# Fitting a nanobody to a MafI family immunity protein

How can a binder cover an acidic surface whose carboxylates are already well served by water? This mostly helical site, on a MafI family immunity protein from Actinomycetes, mixes aspartates and glutamates with nonpolar side chains, so burying one kind of group risks dehydrating the other.

Target sequence, possibly one domain of the protein: MDFRQAQADILALLDESPITSSDVRSDVRELVQVGEIGLAFDTICSWLFEDSLAISRSFYERLRVLANDLEEPAAVERLDELVVD

Starting nanobody: QVQLVESGGGLVQPGGSLRLSCAASGFTLDSGRSSYSGWFRQAPGQGLEAVAAISGGNGRTYYADSVKGRFTISRDNSKNTLYLQMNSLRAEDTAVYYCAALENFFSLSYERWDYWGQGTLVTVSS

Here is the predicted structure of the unmutated complex.
């Protein structure tokens, strides 16, 4: 895994996500800054799931691709339920 | 009612080992995809520092850089108990260690953690 690319991908996902909490966004950025890419990704996915935040099919597919790249398939479990057409 | 009870602290020589335990009740360590449990420590005159944490869902772990390779967090789901194996202990590891639990959304900020134990003292000294 290219570490710098993973950092950029996580930050892009956060920026484009429906997550609006400044605290959550700050926590994710801190995790990225300290190199905890897996924890940052898991935090984004968990927040989407727990708050039932609607996402597009394309955004979900980006999550799924990154989950595979990070070897985190469990992080996106049931996130397909958030997809709105 | 959530309770976290630490044990296993004590006095140990540099280079030694200790295993801390945290018995949890009212909070199931292996439930919730976004829950975490872990250890913080506070050295004399210092603030609280996140030491290690483990996800309730997938078992993903966090370690502070200062303890990587020396400490191992684990849990025994049948006993609902969290462990911290501390090896190659150094004087700077001297602190009160707190077990803590977080219902949702991992954070390094101790203020976001929901439940706390009473603390157990670890002293690393000749």
């Amino acid at each position: 895994m290219d570490f710098r690319q993973a950092q950029a991908d996580i930050l892009a996902l956060l920026d484009e996500s429906p997550i609006t909490s400044s605290d959550v966004r700050s926590d994710v950025r801190e995790l990225v800054q300290v190199g905890e890419i897996g924890l940052a990704f898991d935090t984004i996915c968990s927040w989407l799931f727990e708050d039932s935040l609607a996402i597009s099919r394309s955004f979900y597919e980006r999550l799924r691709v990154l989950a595979n790249d990070l070897e985190e398939p469990a992080a996106v479990e049931r996130l397909d339920e958030l997809v709105v057409d | 009612q959530v309770q976290l009870v630490e044990s296993g602290g004590g006095l140990v020589q540099p280079g030694g080992s200790l295993r801390l335990s945290c018995a949890a009740s009212g909070f199931t360590l292996d439930s919730g995809r976004s829950s975490y449990s872990g250890w913080f420590r506070q050295a004399p005159g210092q603030g609280l520092e996140a030491v290690a944490a483990i996800s309730g869902g997938n078992g993903r772990t966090y370690y502070a850089d200062s303890v990587k390779g020396r400490f191992t967090i684990s849990r025994d789901n049948s006993k609902n108990t969290l462990y911290l194996q501390m090896n190659s202990l150094r004087a700077e590891d001297t602190a009160v260690y707190y077990c803590a639990a977080l219902e949702n959304f991992f954070s390094l900020s101790y203020e976001r953690w929901d439940y706390w134990g009473q603390g157990t003292l670890v002293t690393v000294s000749s």

All structures and outcomes here come from a predictive model rather than from measurement, and real binding may differ. Numbering is sequential along each chain and follows no antibody scheme. Each candidate mutates the running best, initially the starting nanobody, in its binding loops (CDR1, CDR2 and CDR3).

## Asparagine in place of Arg60

Q: Arg60 in CDR2 lies against target Gly38, Leu39 and Glu72, forming a salt bridge with the last. What does asparagine do here?

A: The candidate ranks lower. Asn60 cannot be placed reliably, but a short, neutral amide is presumably a poor substitute for the charge pair.

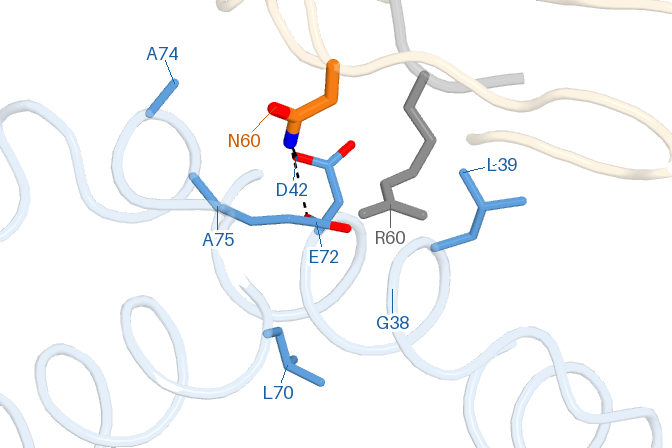
Asparagine in place of Arg60, old side chain gray and new orange, with target residues including Gly38, Leu39 and Glu72 in blue. Throughout, dashed lines are the polar contacts of just the one model drawn; the text goes by what most predictions agree on, which may be fewer bonds.

## Asparagine in place of Ser109

Q: Ser109 in CDR3 has no consistent contact with the target. Does asparagine change anything?

A: The ranking is essentially unchanged, and serine stays. Asn109 finds no lasting partner either, which probably explains the indifference.

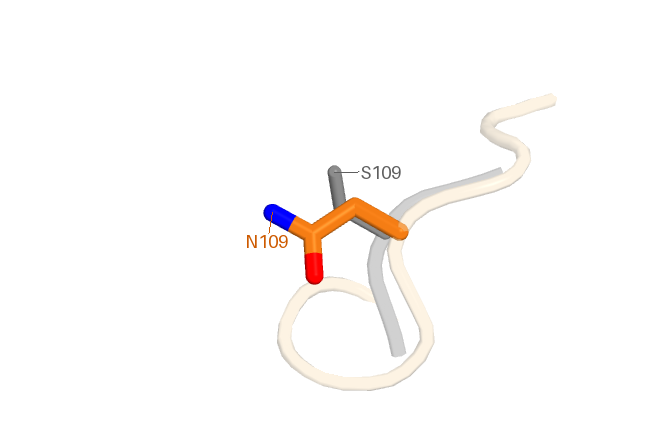
Asparagine in place of Ser109, with no target residue near enough to draw.

## Tryptophan in place of Tyr36

Q: Tyr36 in CDR1 rests on target Leu39 and hydrogen-bonds to target Asp42. How does tryptophan compare?

A: The modelled interface improves, and Trp36 joins the running best. It keeps the leucine contact without the hydrogen bond, while binder Arg60 stops packing against target Glu72. The broader ring may cover the nonpolar leucine better.

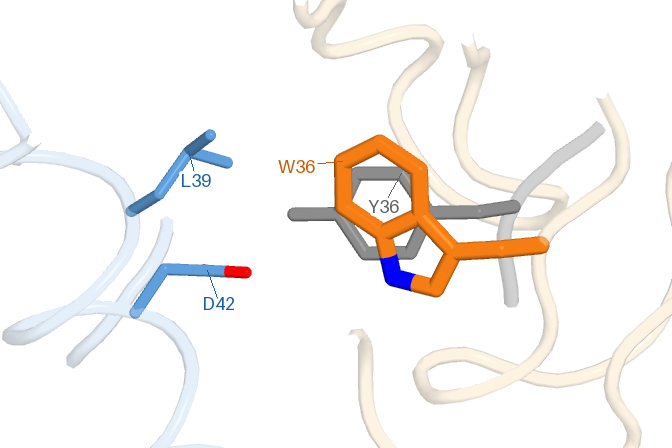
Tryptophan in place of Tyr36, beside target Leu39 and Asp42.

## Glutamate in place of Tyr62

Q: Tyr62 in CDR2 leans on target Glu36 and Leu39. What happens with glutamate?

A: This is a far poorer predicted binder. The position of Glu62 is uncertain, but it plausibly sacrifices ring packing while bringing negative charge toward target Glu36.

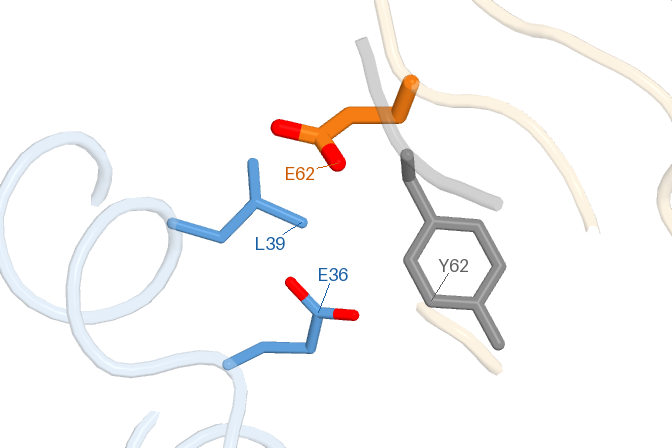
Glutamate in place of Tyr62, with target Glu36 and Leu39.

## Arginine in place of Asn104, asparagine in place of Ser109

Q: In CDR3, Asn104 has no regular partner, and Ser109 only grazes target Asp27 and Glu30. What follows from arginine and asparagine, respectively?

A: The candidate ranks higher, and both mutations are carried forward. Arg104 forms a salt bridge with target Asp51, while Asn109 remains marginal. Since Asn109 alone made little difference earlier, the new charge pair is the likely cause.

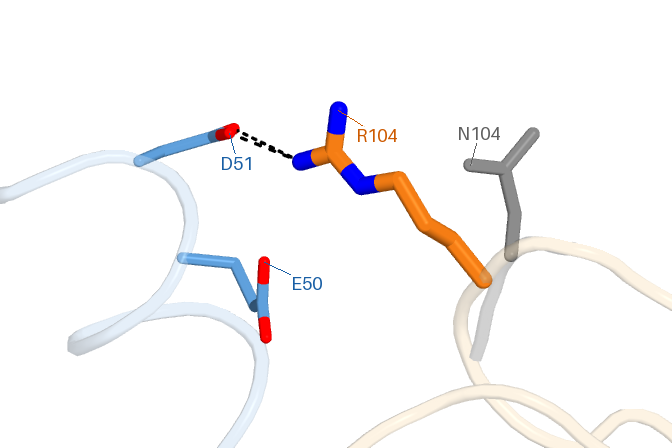
Arginine in place of Asn104, near target Glu50 and Asp51.

## Asparagine in place of Phe105, tyrosine in place of Arg112

Q: In CDR3, Phe105 sits against target Ser46, Trp47 and Glu50, and Arg112 forms salt bridges with target Asp23 and Asp27. How do asparagine and tyrosine fare?

A: The modelled interface deteriorates. Asn105 retains target Ser46 and Trp47, and Tyr112 touches and hydrogen-bonds to target Asp23. Losing either the nonpolar ring at 105 or the charge at 112 could be responsible.

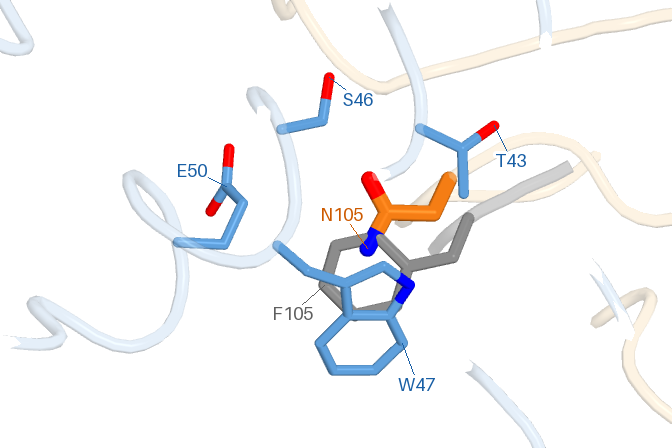
Asparagine in place of Phe105, among target Thr43, Ser46, Trp47 and Glu50.

## Serine in place of Asp30

Q: Asp30 in CDR1 makes no sustained contact with the target. Does serine matter here?

A: The candidate ranks about level and is not kept. Ser30 is equally unengaged, so the removed charge is probably too remote to matter.

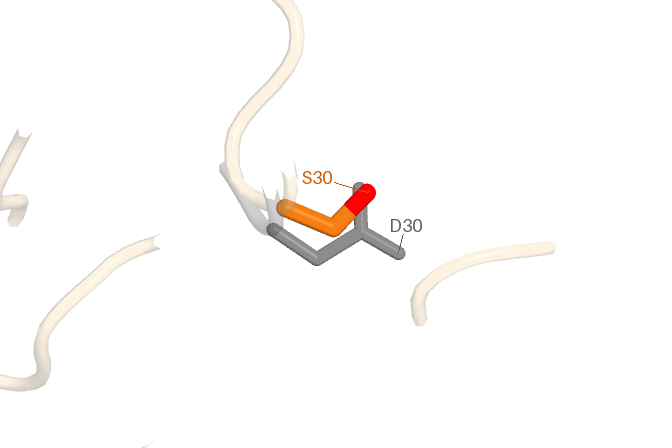
Serine in place of Asp30, with no target residue in drawing range.

## Isoleucine in place of Phe105, glutamine in place of Arg112

Q: Phe105 covers target Ser46, Trp47 and Glu50, while Arg112 pairs with target Asp23 and Asp27. What about isoleucine and glutamine?

A: The result is a poorer predicted binder. Ile105 keeps the ring's partners and adds target Thr43, but Gln112 holds nothing consistently. Binder Ser107 and Leu108 also lose packing with target Asp27 and Val34, respectively. The missing salt bridges are a plausible cause, though isoleucine may contribute.

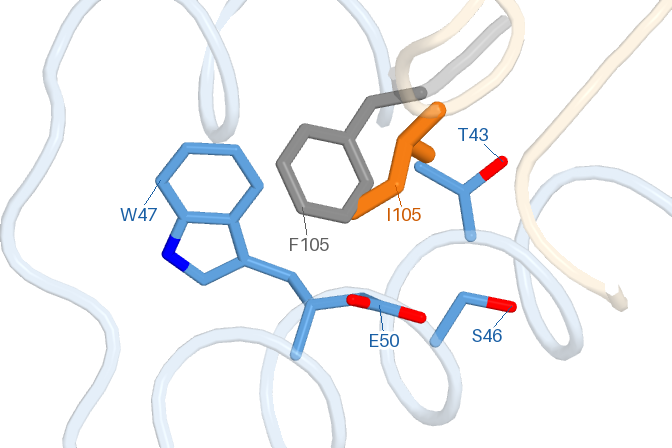
Isoleucine in place of Phe105, with target Thr43, Ser46, Trp47 and Glu50.

## Isoleucine in place of both Tyr62 and Phe105

Q: Tyr62 meets target Glu36 and Leu39, and Phe105 meets target Ser46, Trp47 and Glu50. What if both become isoleucine?

A: The candidate ranks far lower. Ile62 loses target Leu39, and Ile105 settles against target Val24, Thr43 and Trp47. Branched side chains may not fill the space as flat rings do, although the two effects cannot be separated.

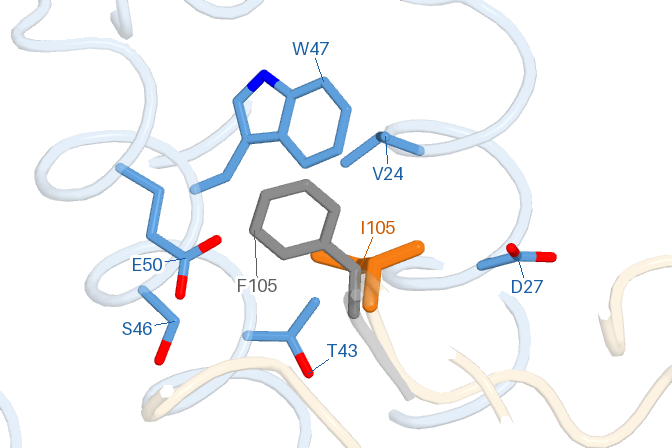
Isoleucine in place of Phe105, with target residues including Val24, Thr43 and Trp47.

## Serine in place of Asp30, isoleucine in place of Leu102

Q: Neither Asp30 in CDR1 nor Leu102 in CDR3 reliably touches the target. What do serine and isoleucine do together?

A: The modelled interface improves greatly, and both enter the running best. Neither new residue engages the target, but binder Phe105 shifts from target Ser46 and Glu50 to Val24 and Thr43, and binder Leu108 leaves target Val34.

Ser30 alone was neutral, which points to Ile102 or the combination. Isoleucine branches close to the backbone and may reshape CDR3, but the contacts alone do not explain so large a gain.

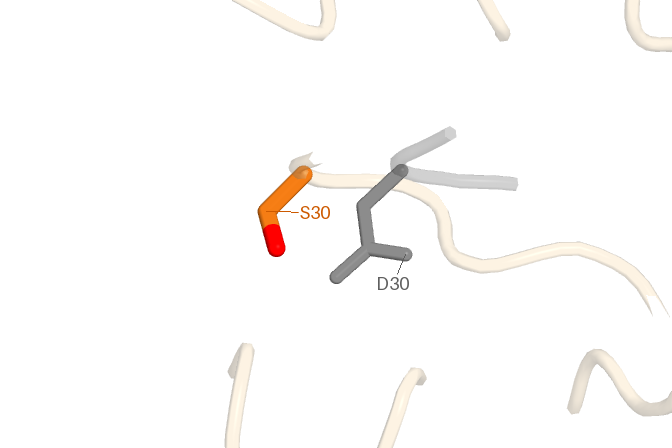
Serine in place of Asp30, with no target residue close enough to show.

## Glycine in place of Arg104, isoleucine in place of Leu108

Q: Arg104 now pairs with target Asp51 and lies along target Glu50, hydrogen-bonding to its backbone. Leu108 rests on target Glu30 and Leu31. How do glycine and isoleucine compare?

A: They give a much poorer predicted binder. Gly104 has no stable contact, Ile108 loses target Leu31, and binder Ser34 and Ser107 lose their hydrogen bonds to the target. Removing the arginine probably costs an anchor, and glycine may also loosen the loop, though Ile108 could share the blame.

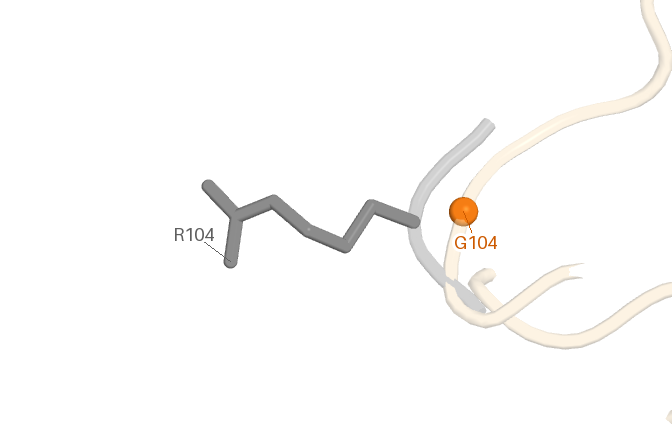
Glycine in place of Arg104, with the old binder overlaid on the new pose and no target residue near enough to draw.

## Leucine in place of Ser34, lysine in place of Arg112

Q: Ser34 in CDR1 hydrogen-bonds to target Glu50, and Arg112 spans target Asp23 and Asp27. What comes of leucine and lysine?

A: The modelled interface deteriorates sharply. Leu34 touches target Ser46 and Glu50 without the hydrogen bond, and Lys112 pairs only with target Asp27. Binder Arg104 switches from target Asp51 to Asp27, while framework Lys68 pairs with target Glu36. Either mutation could be upsetting the polar network.

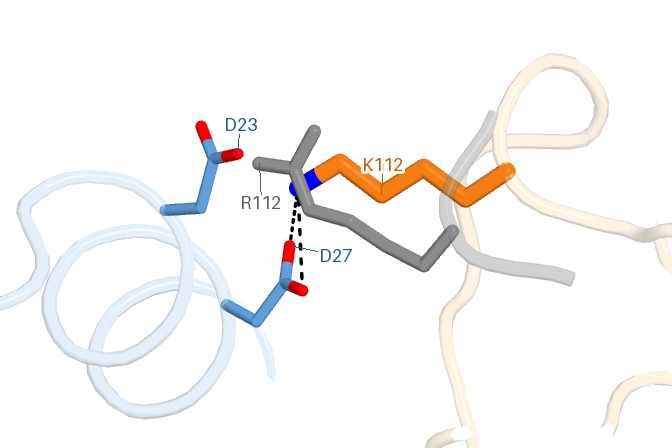
Lysine in place of Arg112, beside target Asp23 and Asp27.

## Histidine in place of Arg104, arginine in place of Ser107

Q: Arg104 engages target Glu50 and Asp51, and Ser107 in CDR3 hydrogen-bonds to target Asp27. What happens with histidine and arginine?

A: This candidate ranks much lower. His104 hydrogen-bonds to target Glu50 but lacks the salt bridge. Arg107 pairs with target Asp27 as binder Arg112 loses it, suggesting that the new charge merely displaces an existing partner.

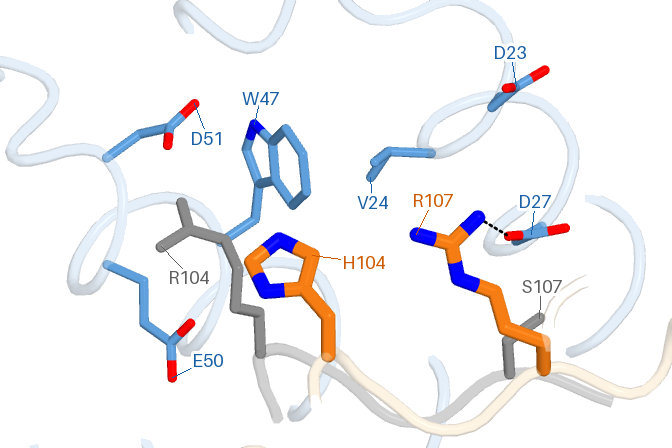
Histidine in place of Arg104 and arginine in place of Ser107, with target residues including Asp27, Glu50 and Asp51.

## Serine in place of Arg60

Q: Arg60 lies on target Leu39 and pairs with target Glu72. How does serine do?

A: It makes a far poorer predicted binder. Ser60 keeps no dependable contact, presumably because it is too short to reach either partner.

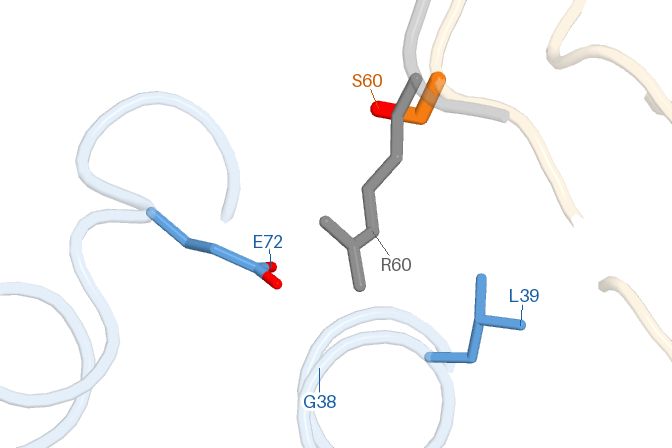
Serine in place of Arg60, with target Gly38, Leu39 and Glu72.

## Asparagine in place of Arg60, histidine in place of Ser107

Q: Arg60 contacts target Leu39 and Glu72, and Ser107 hydrogen-bonds to target Asp27. What is the effect of asparagine and histidine?

A: The modelled interface deteriorates markedly. Asn60 hydrogen-bonds to target Asp42 and His107 to target Asp27, while binder Leu108 trades target Glu30 and Leu31 for Val34. These hydrogen bonds apparently cannot offset the lost salt bridge and disturbed packing.

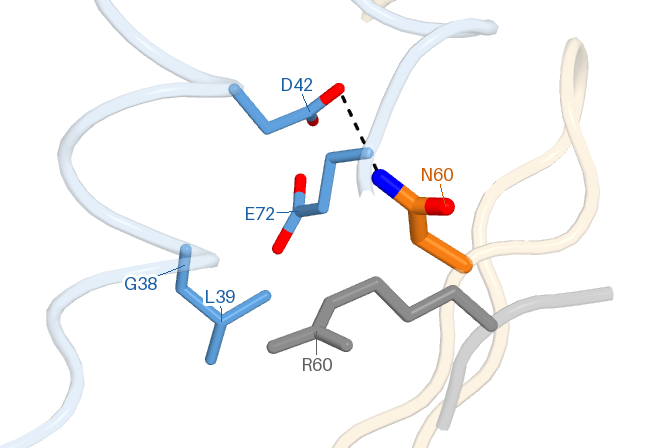
Asparagine in place of Arg60, with target Gly38, Leu39, Asp42 and Glu72.

## Tyrosine in place of Arg60

Q: Arg60 offers packing to target Leu39 and charge to target Glu72. Where does tyrosine rank?

A: It ranks far lower. Tyr60 lies against target Gly38 and Leu39 and hydrogen-bonds to Glu72, so reach alone seems insufficient. Asparagine, serine and tyrosine all lack the positive charge, which is probably what this position needs.

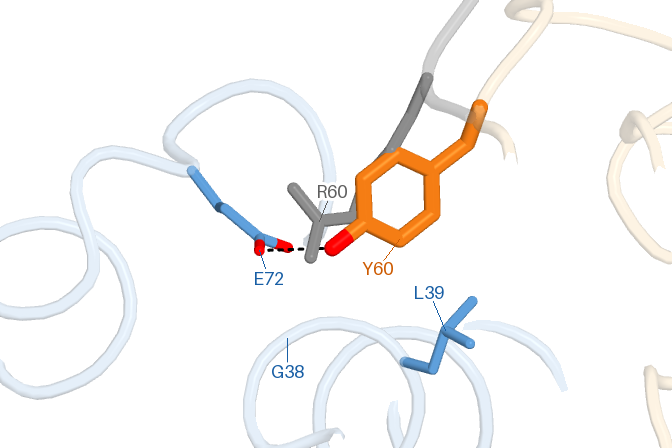
Tyrosine in place of Arg60, near target Gly38, Leu39 and Glu72.

## Lysine in place of Arg104, aspartate in place of Asn109

Q: Arg104 holds target Glu50 and Asp51, while Asn109 just brushes target Asp27. What do lysine and aspartate bring?

A: A much poorer predicted binder results. Lys104 keeps the salt bridge and touches target Trp47 and Glu50, but loses the backbone hydrogen bond. Asp109 puts negative charge beside target Asp27. Repulsion, the missing bond or both may account for the drop.

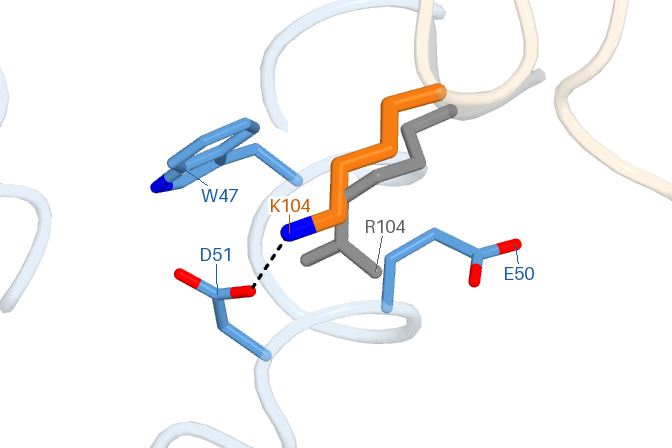
Lysine in place of Arg104, with target Trp47, Glu50 and Asp51.

## Glutamine in place of Arg112

Q: Arg112 lies against target Asp23 and Asp27 and forms salt bridges with them. What does glutamine do on its own?

A: The candidate ranks lower. Gln112 only skims the aspartates. With no other mutation involved, this supports the inference that arginine's charge and reach matter here.

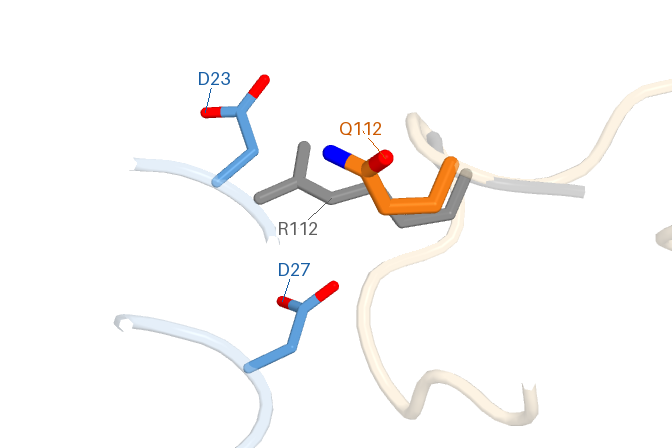
Glutamine in place of Arg112, beside target Asp23 and Asp27.

## Proline in place of Tyr62, phenylalanine in place of Leu108

Q: Tyr62 rests on target Glu36 and Leu39, and Leu108 on target Glu30 and Leu31. How do proline and phenylalanine fare?

A: The modelled interface deteriorates severely. Pro62 retains only target Leu39, while Phe108 keeps leucine's partners and adds target Val34. Every candidate lacking Tyr62 does badly, so the missing ring is a likely cause, though Phe108 is untested alone.

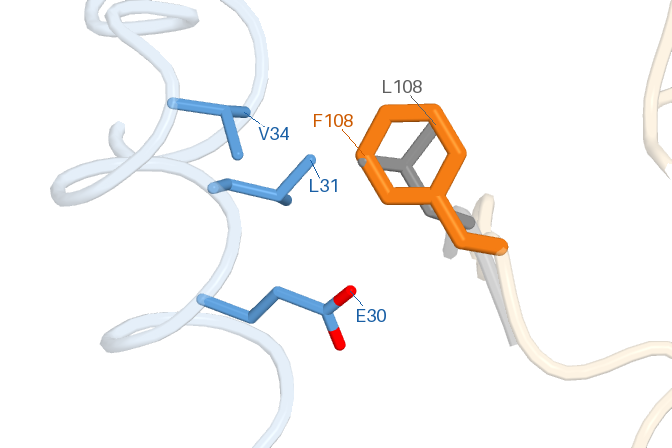
Phenylalanine in place of Leu108, with target Glu30, Leu31 and Val34.

## The final design

The best design overall has serine in place of Asp30, tryptophan in place of Tyr36, isoleucine in place of Leu102, arginine in place of Asn104 and asparagine in place of Ser109. It ranks far higher than the starting nanobody, and its interface is predicted with confidence.

Final sequence: QVQLVESGGGLVQPGGSLRLSCAASGFTLSSGRSSWSGWFRQAPGQGLEAVAAISGGNGRTYYADSVKGRFTISRDNSKNTLYLQMNSLRAEDTAVYYCAAIERFFSLNYERWDYWGQGTLVTVSS

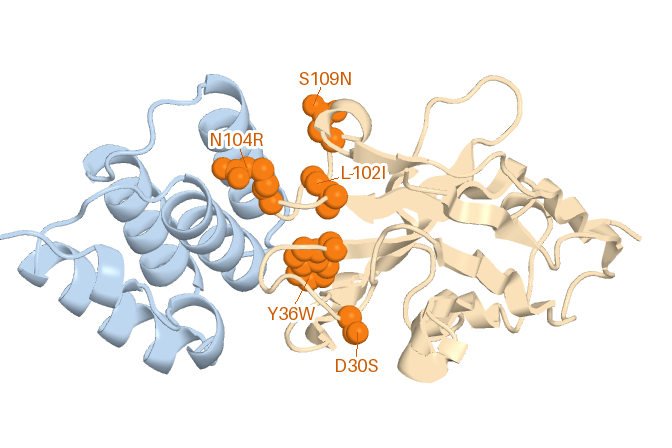
The final complex, target pale blue and binder pale orange, with side chains that differ from the start as orange spheres.

## What this target wants from a binder

The predictions favor arginines that meet particular carboxylates: binder Arg60 with target Glu72, Arg104 with target Asp51 and the Glu50 backbone, and Arg112 with target Asp23 and Asp27. Small hydrogen-bonding residues accompany them, Ser34 at target Glu50 and Ser107 at target Asp27. Binder Arg33, never mutated, contacts target Phe49 and the backbone of Ala75 and Glu77.

For the nonpolar patches, the predictions favor aromatic rings: binder Trp36, Tyr62 and the untested Phe106 around target Leu39, and Phe105 against target Val24, Thr43 and Trp47. Binder Leu108 covers target Glu30 and Leu31, while Ile102 appears to help indirectly.

The modelled results argue against neutral replacements for arginine at 60, 104 or 112, removal of the rings at 62 or 105, and acidic side chains beside target carboxylates. Positive charge also seems to need the right geometry, since candidates that include lysine for arginine, or an extra arginine competing for target Asp27, rank far lower.